Student: The target is a bacterial pentapeptide repeat-containing protein, with this sequence: MEGEDAVEKLLSGYAQGVRDFSGSDLSGKELYQVVLPGIILANAAIVQSDLCETALSSSDFTEADLSRTSLIEADLRWANLRESNLTDASLIGADLRWANLQNACLRKTDLTGADLIGAVLTGVDLSETILDSVRWSPSDKKAD

The starting minibinder is: NKEEKYEEILEVMEKLAEAYVSGDEEEYVKYLDKFTKLMRENIDDFDIDELDDIFDEIKEEEKQ

The predicted pose of the binder on its target:
Amino acid sequence: MEGEDAVEKLLSGYAQGVRDFSGSDLSGKELYQVVLPGIILANAAIVQSDLCETALSSSDFTEADLSRTSLIEADLRWANLRESNLTDASLIGADLRWANLQNACLRKTDLTGADLIGAVLTGVDLSETILDSVRWSPSDKKAD
Amino acid sequence: NKEEKYEEILEVMEKLAEAYVSGDEEEYVKYLDKFTKLMRENIDDFDIDELDDIFDEIKEEEKQ
Repeated sequence: MEGEDAVEKLLSGYAQGVRDFSGSDLSGKELYQVVLPGIILANAAIVQSDLCETALSSSDFTEADLSRTSLIEADLRWANLRESNLTDASLIGADLRWANLQNACLRKTDLTGADLIGAVLTGVDLSETILDSVRWSPSDKKAD
Repeated sequence: NKEEKYEEILEVMEKLAEAYVSGDEEEYVKYLDKFTKLMRENIDDFDIDELDDIFDEIKEEEKQ
């Protein structure tokens, strides 16, 4: 039972084809540059973790606690972030195109330079969110 | 089979693109949820960058 930390177990399981890690506790963990497209981390605790430059396209973070986590330059295209907690998280330069952020908490979240083209922000309060240089317009060959 | 799943993904992508271009938020969210679920269930069988390119092409056709 002992000897293998949660990150090692997650990465080993993912390599074996496991995709559902709902409810996992990955708080305080380093996942820098890992490749986990389609991973299911619904209801996971991922507090104060390093997910910079991760490949997380099509992932499911529904109701996950991502507070204080760094997602700088993460690939979150098509990710489900519905009802997630991103309070104090950093998503600087993240690719959030087509992500579902319905009812997520973005209080004090840093989205500087993030790409939000096609993202769903219904129910999100952006009054305390850093939005410098955010991309809201499609990059599909049409000027804004 | 894989061919049938690919056809289903393309069909949902077409409806998603239609909703996006028309501004129908309720339909957009409905098909976004459906599309992303299908991608996750088949994540090892399809190239997401290729599907992105196809989605961009479908959106352009809908904007005519």

Tutor: Every structure and effect on binding here is a computed estimate, presumably reasonable but not measured.

Student: I'm tempted to drop Y28V/F35W/F55R from the panel. Would that mean missing a better binder?

Tutor: No, drop it; predicted binding falls sharply. In the starting binder, Y28 hydrogen-bonds to the backbone of target G118, F35 rests on target W78, and F55 touches both W78 and W98. The changes shrink one aromatic, enlarge another and put a charge beside the tryptophans. No reliable pose emerges, so the blame cannot be divided.

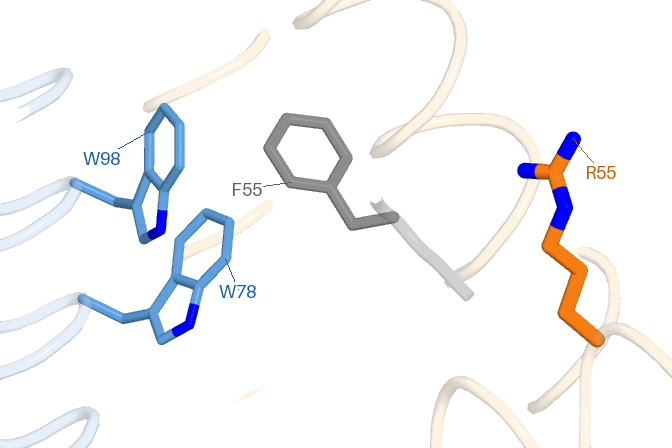
F55R laid onto the starting pose near target W78 and W98, with the old side chain gray, the new one orange and target residues blue. Each close-up shows one of several predicted models, with close polar atoms joined by dashes; a bond that most other predictions lack is treated as absent in the text.

Student: Is L32I/D44L/F55L worth synthesizing if my goal is tighter binding?

Tutor: No, it is predicted to bind far worse, and its placement is again uncertain. Binder L32 and F55 both lie against the target's tryptophan pair, while D44 forms a salt bridge with target R19. Leucine cannot make that bridge, and the other changes may spoil the fit against the rings despite staying hydrophobic.

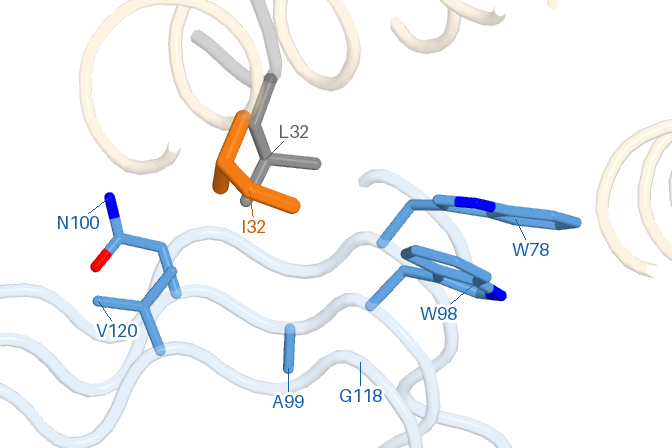
L32I with target W78, W98 and N100.

Student: Is complex formation favoured or disfavoured by L32V/E60Q/K63F?

Tutor: Strongly disfavoured, according to the prediction. The shorter V32, on the binder's second helix, leaves target W78 and W98 and touches V120 instead. Binder positions 60 and 63 make no lasting contact before or after, so the lost reach at 32 is the likeliest cause.

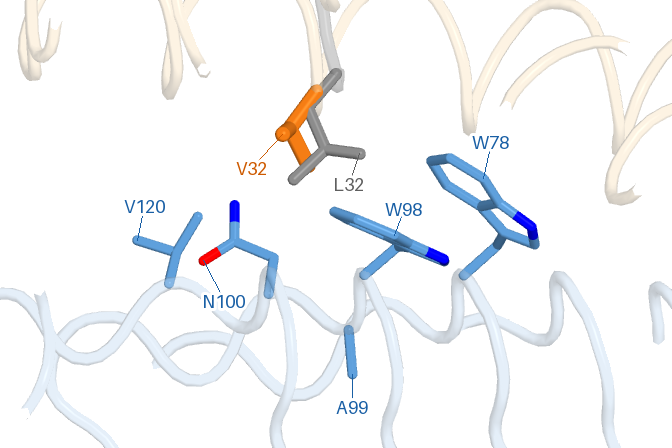
L32V with target W78, W98 and V120.

Student: Is M13L/D52T/D56E worth pursuing for binding?

Tutor: Yes, it is predicted to bind better, and it becomes the best design so far. On the binder's third helix, T52 gives up aspartate's salt bridge with target R77, keeps the hydrogen bond to W78 and adds packing on W98. The longer E56 also reaches W98, whereas D56 had no stable contact. L13, like the methionine, stays off the target. Covering W98 may help, though some contacts elsewhere disappear and no change is isolated.

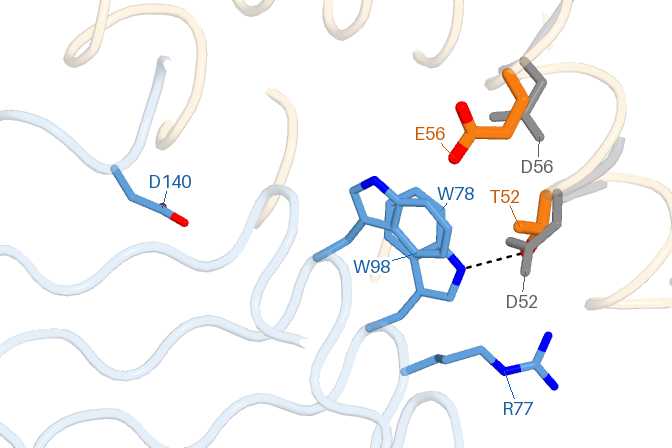
D52T and D56E with target R77, W78 and W98.

Student: Would I miss a better binder by dropping L32R/I43V/E57K?

Tutor: No, modelled binding declines relative to the best design so far. Binder R32 adds hydrogen bonds to the backbone of target W78 and W98, but loses leucine's packing on W98. V43 keeps target P37 and loses G38, and position 57 remains out of contact. The new hydrogen bonds may not repay the lost packing.

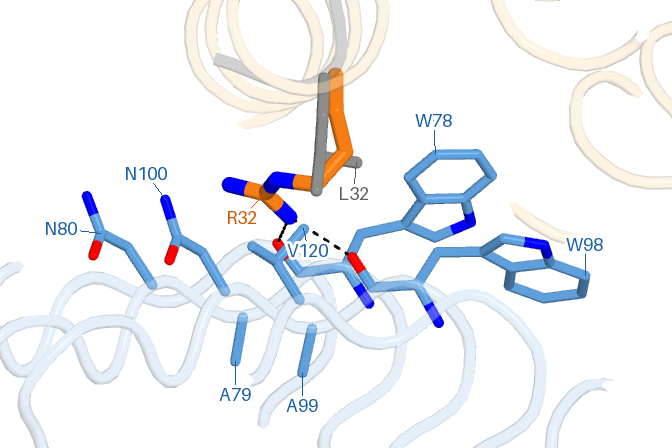
L32R with target W78, W98, A99 and N100.

Student: For tighter binding, should I synthesize L32R/T36A/K59V?

Tutor: Yes, it is likely worth it: predicted binding improves, making this the best design so far. Binder R32 again bonds to the backbone of target W78 and W98, but now packs against both, as well as A99 and N100. A36 touches W78 as threonine did, V59 loses lysine's faint contact with W98, and binder E56 gains a salt bridge with target R97. A smaller residue one turn from R32 plausibly lets it settle, although the two arginine designs differ in other places too.

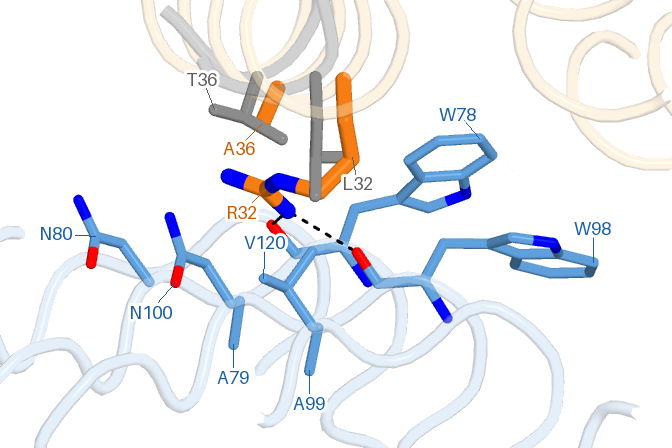
L32R and T36A with target W78, W98, A99 and N100.

Student: Does V12T/E14L/I43V favour or disfavour the complex?

Tutor: Neither; predicted formation is about the same, so these changes are not kept. Binder positions 12 and 14, on the first helix, stay clear of the target, and valine at 43 touches target P37 just as isoleucine does.

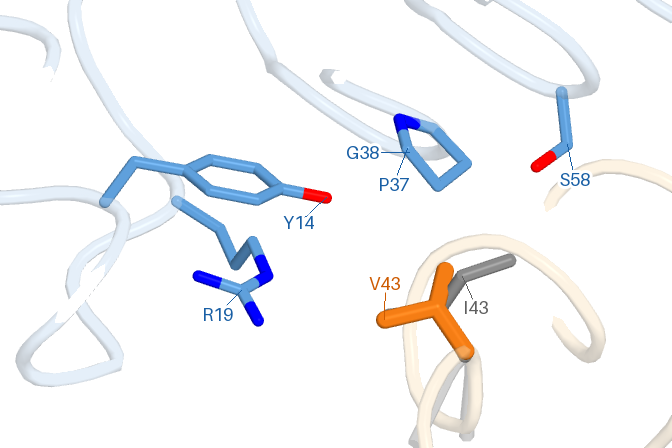
I43V with target P37 and G38.

Student: Should I pursue N1D/E7K/I43V?

Tutor: Not for binding, which is computed to be essentially unchanged. The charge changes at binder positions 1 and 7 involve no steady target contact, and V43 again rests on target P37. That spot seems content with either branched hydrophobic residue.

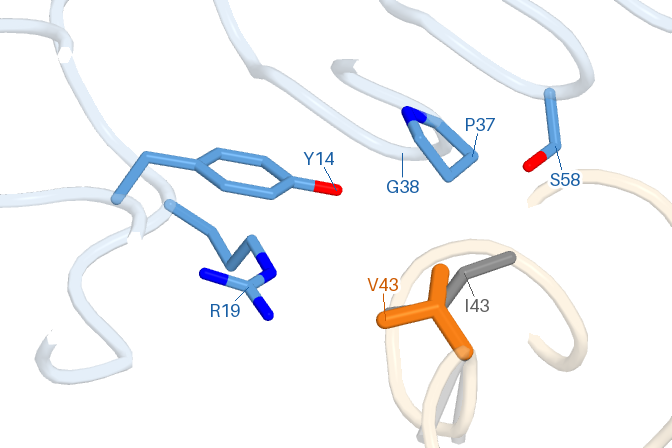
I43V with target R19, P37 and G38.

Student: If I leave out I43V/D44E/D53A, do I lose a better binder?

Tutor: No, it is expected to bind about the same. Binder E44 preserves the salt bridge with target R19, suggesting that charge matters more than length there. V43 still meets target P37, and binder position 53 has no partner either way.

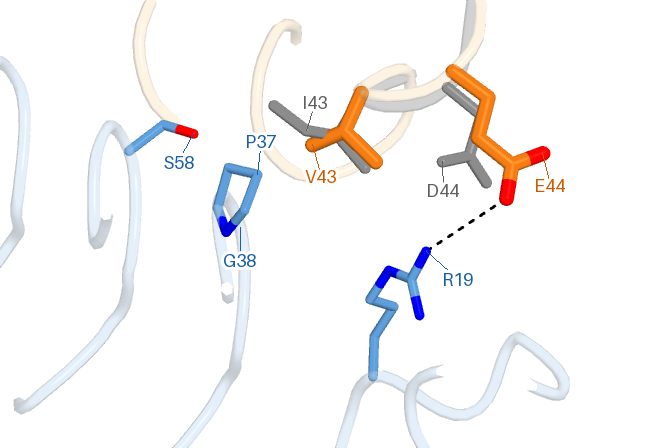
I43V and D44E with target R19 and P37.

Student: Does E25M/R32Y/F55H merit synthesis as a tighter binder?

Tutor: No, the prediction is much weaker binding. Binder Y32 hydrogen-bonds to the target backbone but no longer packs on W98. H55 still touches both tryptophans, with a smaller, more polar ring, and M25 trades a marginal contact with target T122 for V120. Meanwhile binder Y28 loses its hold on target G118. Poorer packing may outweigh the hydrogen bonds.

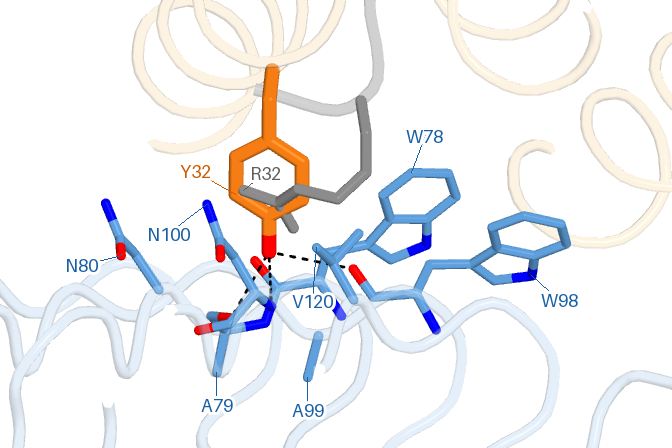
R32Y with target W78, A79, W98 and N100.

Student: Is the complex favoured or disfavoured by L16M/R40P/E56L?

Tutor: Heavily disfavoured in the model. Binder R40 spans target G38, I40, S58 and D60 and hydrogen-bonds to the S58 backbone; proline retains only I40 and may distort the helix. L56 keeps target W98 but cannot pair with R97, while M16 touches W78 as leucine does. Proline is the chief suspect, though the lost salt bridge could contribute.

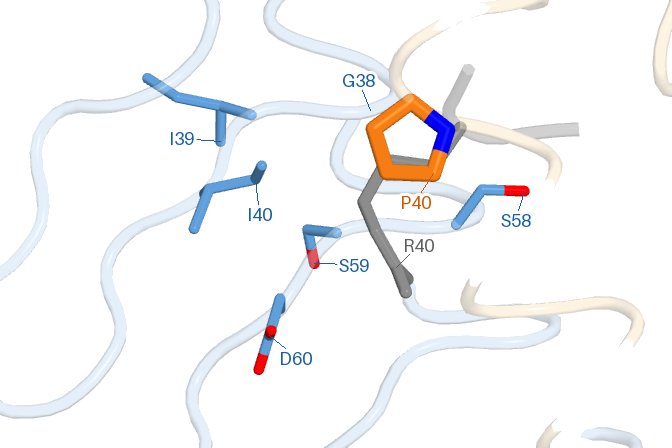
R40P with target G38, I40, S58 and D60.

Student: Is there reason to pursue D33N/I43V/F55Q for binding?

Tutor: No, it is predicted to bind much worse. Binder N33 only grazes target N100, where aspartate makes a hydrogen bond. Q55 remains beside target W78 and W98 but offers a polar amide in place of an aromatic face. V43 keeps P37 and has been tolerated on this background, which points to the other two changes.

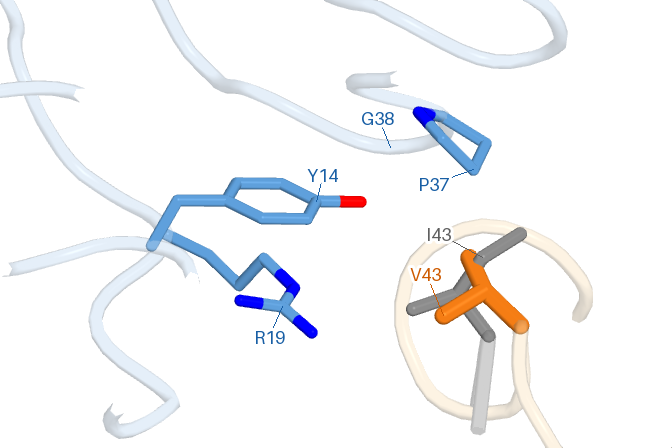
I43V with target R19 and P37.

Student: I'm inclined to cut Y20F/V29A/I43R. Would I be discarding a better binder?

Tutor: No, cut it; computed binding drops steeply. Binder R43 still touches target P37, but brings positive charge near target R19, whose salt bridge with binder D44 disappears. F20 lacks the hydroxyl that bonds to target S137, and A29 meets V120 with less surface. Repulsion is a plausible cause, perhaps alongside those losses.

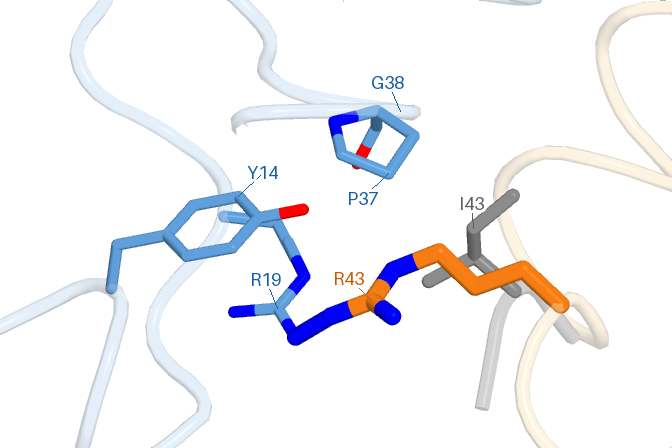
I43R with target R19 and P37.

Student: Would making L16K/R32E/F55Y get me tighter binding?

Tutor: No, it is expected to bind far worse. Binder E32 touches only target N100; its carboxylate cannot donate hydrogen bonds to the backbone as arginine does. K16 hardly reaches W78, where leucine packs, and binder Y28 loses target G118. Y55 keeps both tryptophan contacts, so position 32 offers the clearest explanation.

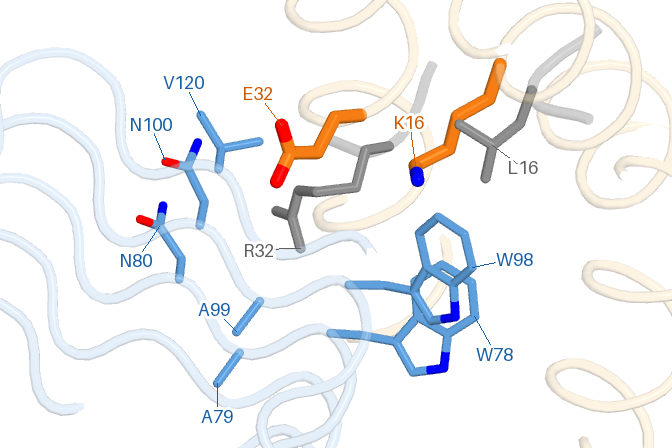
R32E and L16K with target W78, W98 and N100.

Student: Does L16M/F35L/D44S help or hinder complex formation?

Tutor: It is predicted to hinder it greatly. Binder S44 loses the salt bridge with target R19. M16 and L35 both still touch target W78, and M16 adds W98, but binder R32 stops packing on W78. The missing charge pair and a rearranged fit around that ring could both matter.

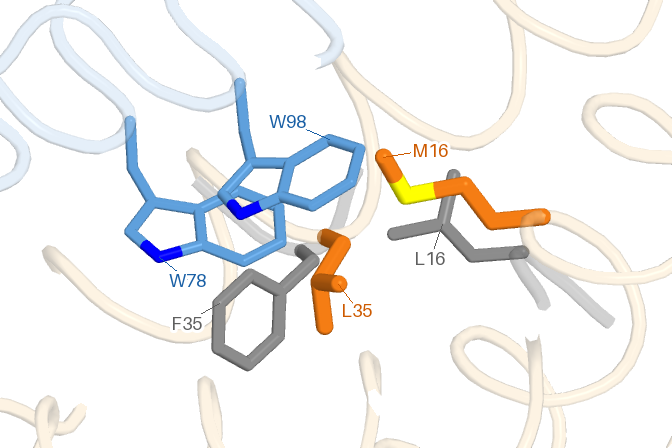
L16M and F35L with target W78 and W98.

Student: Is L16A/T52D/I58M worth following up for binding?

Tutor: Not for binding; the prediction is about level, so the best design so far stands. Binder A16 loses target W78, but binder L13 now contacts it, perhaps compensating. D52 keeps the W78 hydrogen bond and swaps W98 packing for the R77 salt bridge, while position 58 stays off the target. Threonine at 52 therefore looks optional, despite its place in an earlier gain.

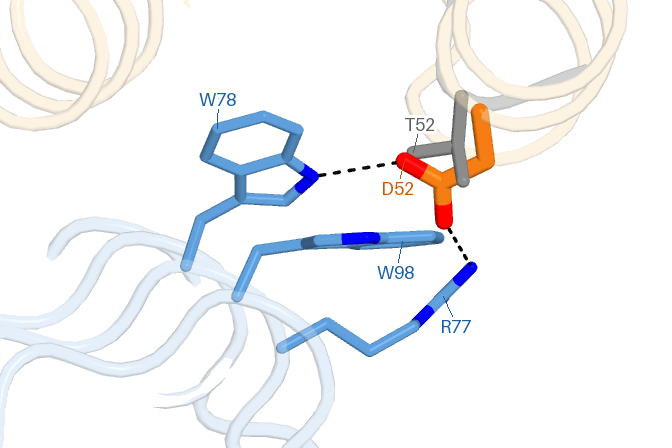
T52D with target R77, W78 and W98.

Student: Could dropping A36R/I43V/E56D cost me a better binder?

Tutor: No, predicted binding is far poorer, with no trustworthy pose to inspect. Binder A36 sits against target W78, where arginine may simply not fit, and the shorter D56 may miss target R97 and W98. V43 is an unlikely culprit given its earlier showings.

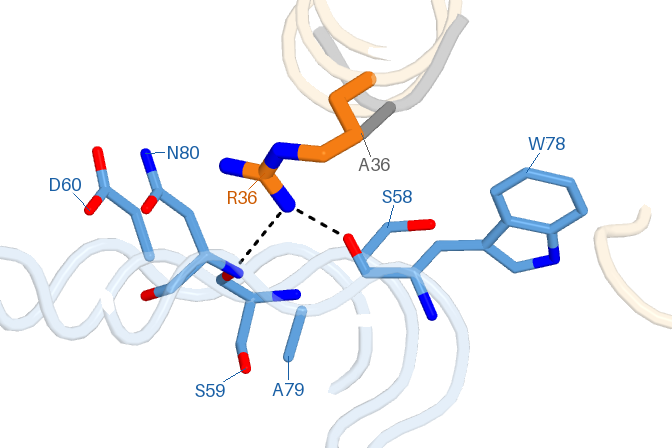
A36R with target S58, W78 and N80.

Student: Which design comes out best overall?

Tutor: The one carrying M13L/L32R/T36A/D52T/D56E/K59V, which is predicted to bind better than the start and has a confidently modelled interface: NKEEKYEEILEVLEKLAEAYVSGDEEEYVKYRDKFAKLMRENIDDFDIDELTDIFEEIVEEEKQ

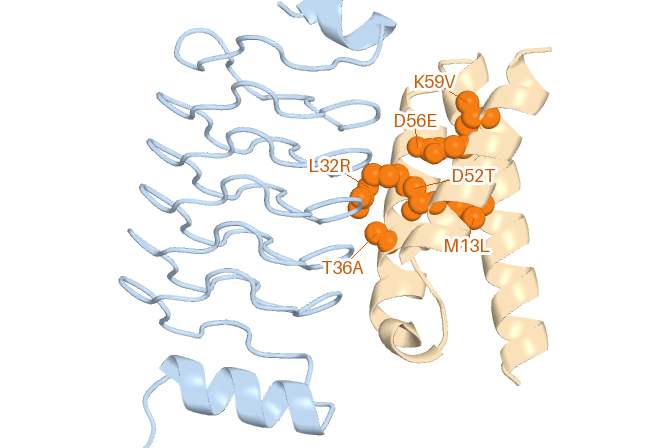
The whole final complex, with the target pale blue, the binder pale orange and side chains that differ from the start as orange spheres.

Student: So what does this target want from a binder?

Tutor: The predictions favour close packing around target W78 and W98. Binder F35 and F55 supply aromatic faces, and R32 both packs there and hydrogen-bonds to the backbone, in company with a small A36. Position 52 can be threonine or aspartate, either bonding to W78, and L16 appears dispensable when L13 covers that ring.

Around this centre, they favour acidic binder residues facing target arginines: aspartate or glutamate at 44 for R19, D49 for R77 and E56 for R97. The best design also keeps R40 at target S58, D33 at N100, Y28 at G118, Y20 at S137 and a branched hydrophobic residue at 43 against P37.

They argue against replacing binder F55, putting a short or acidic residue at 32, bulk at 36, proline at 40, positive charge at 43, or a neutral residue at 44. Because the changes come in groups, each of those warnings is an inference.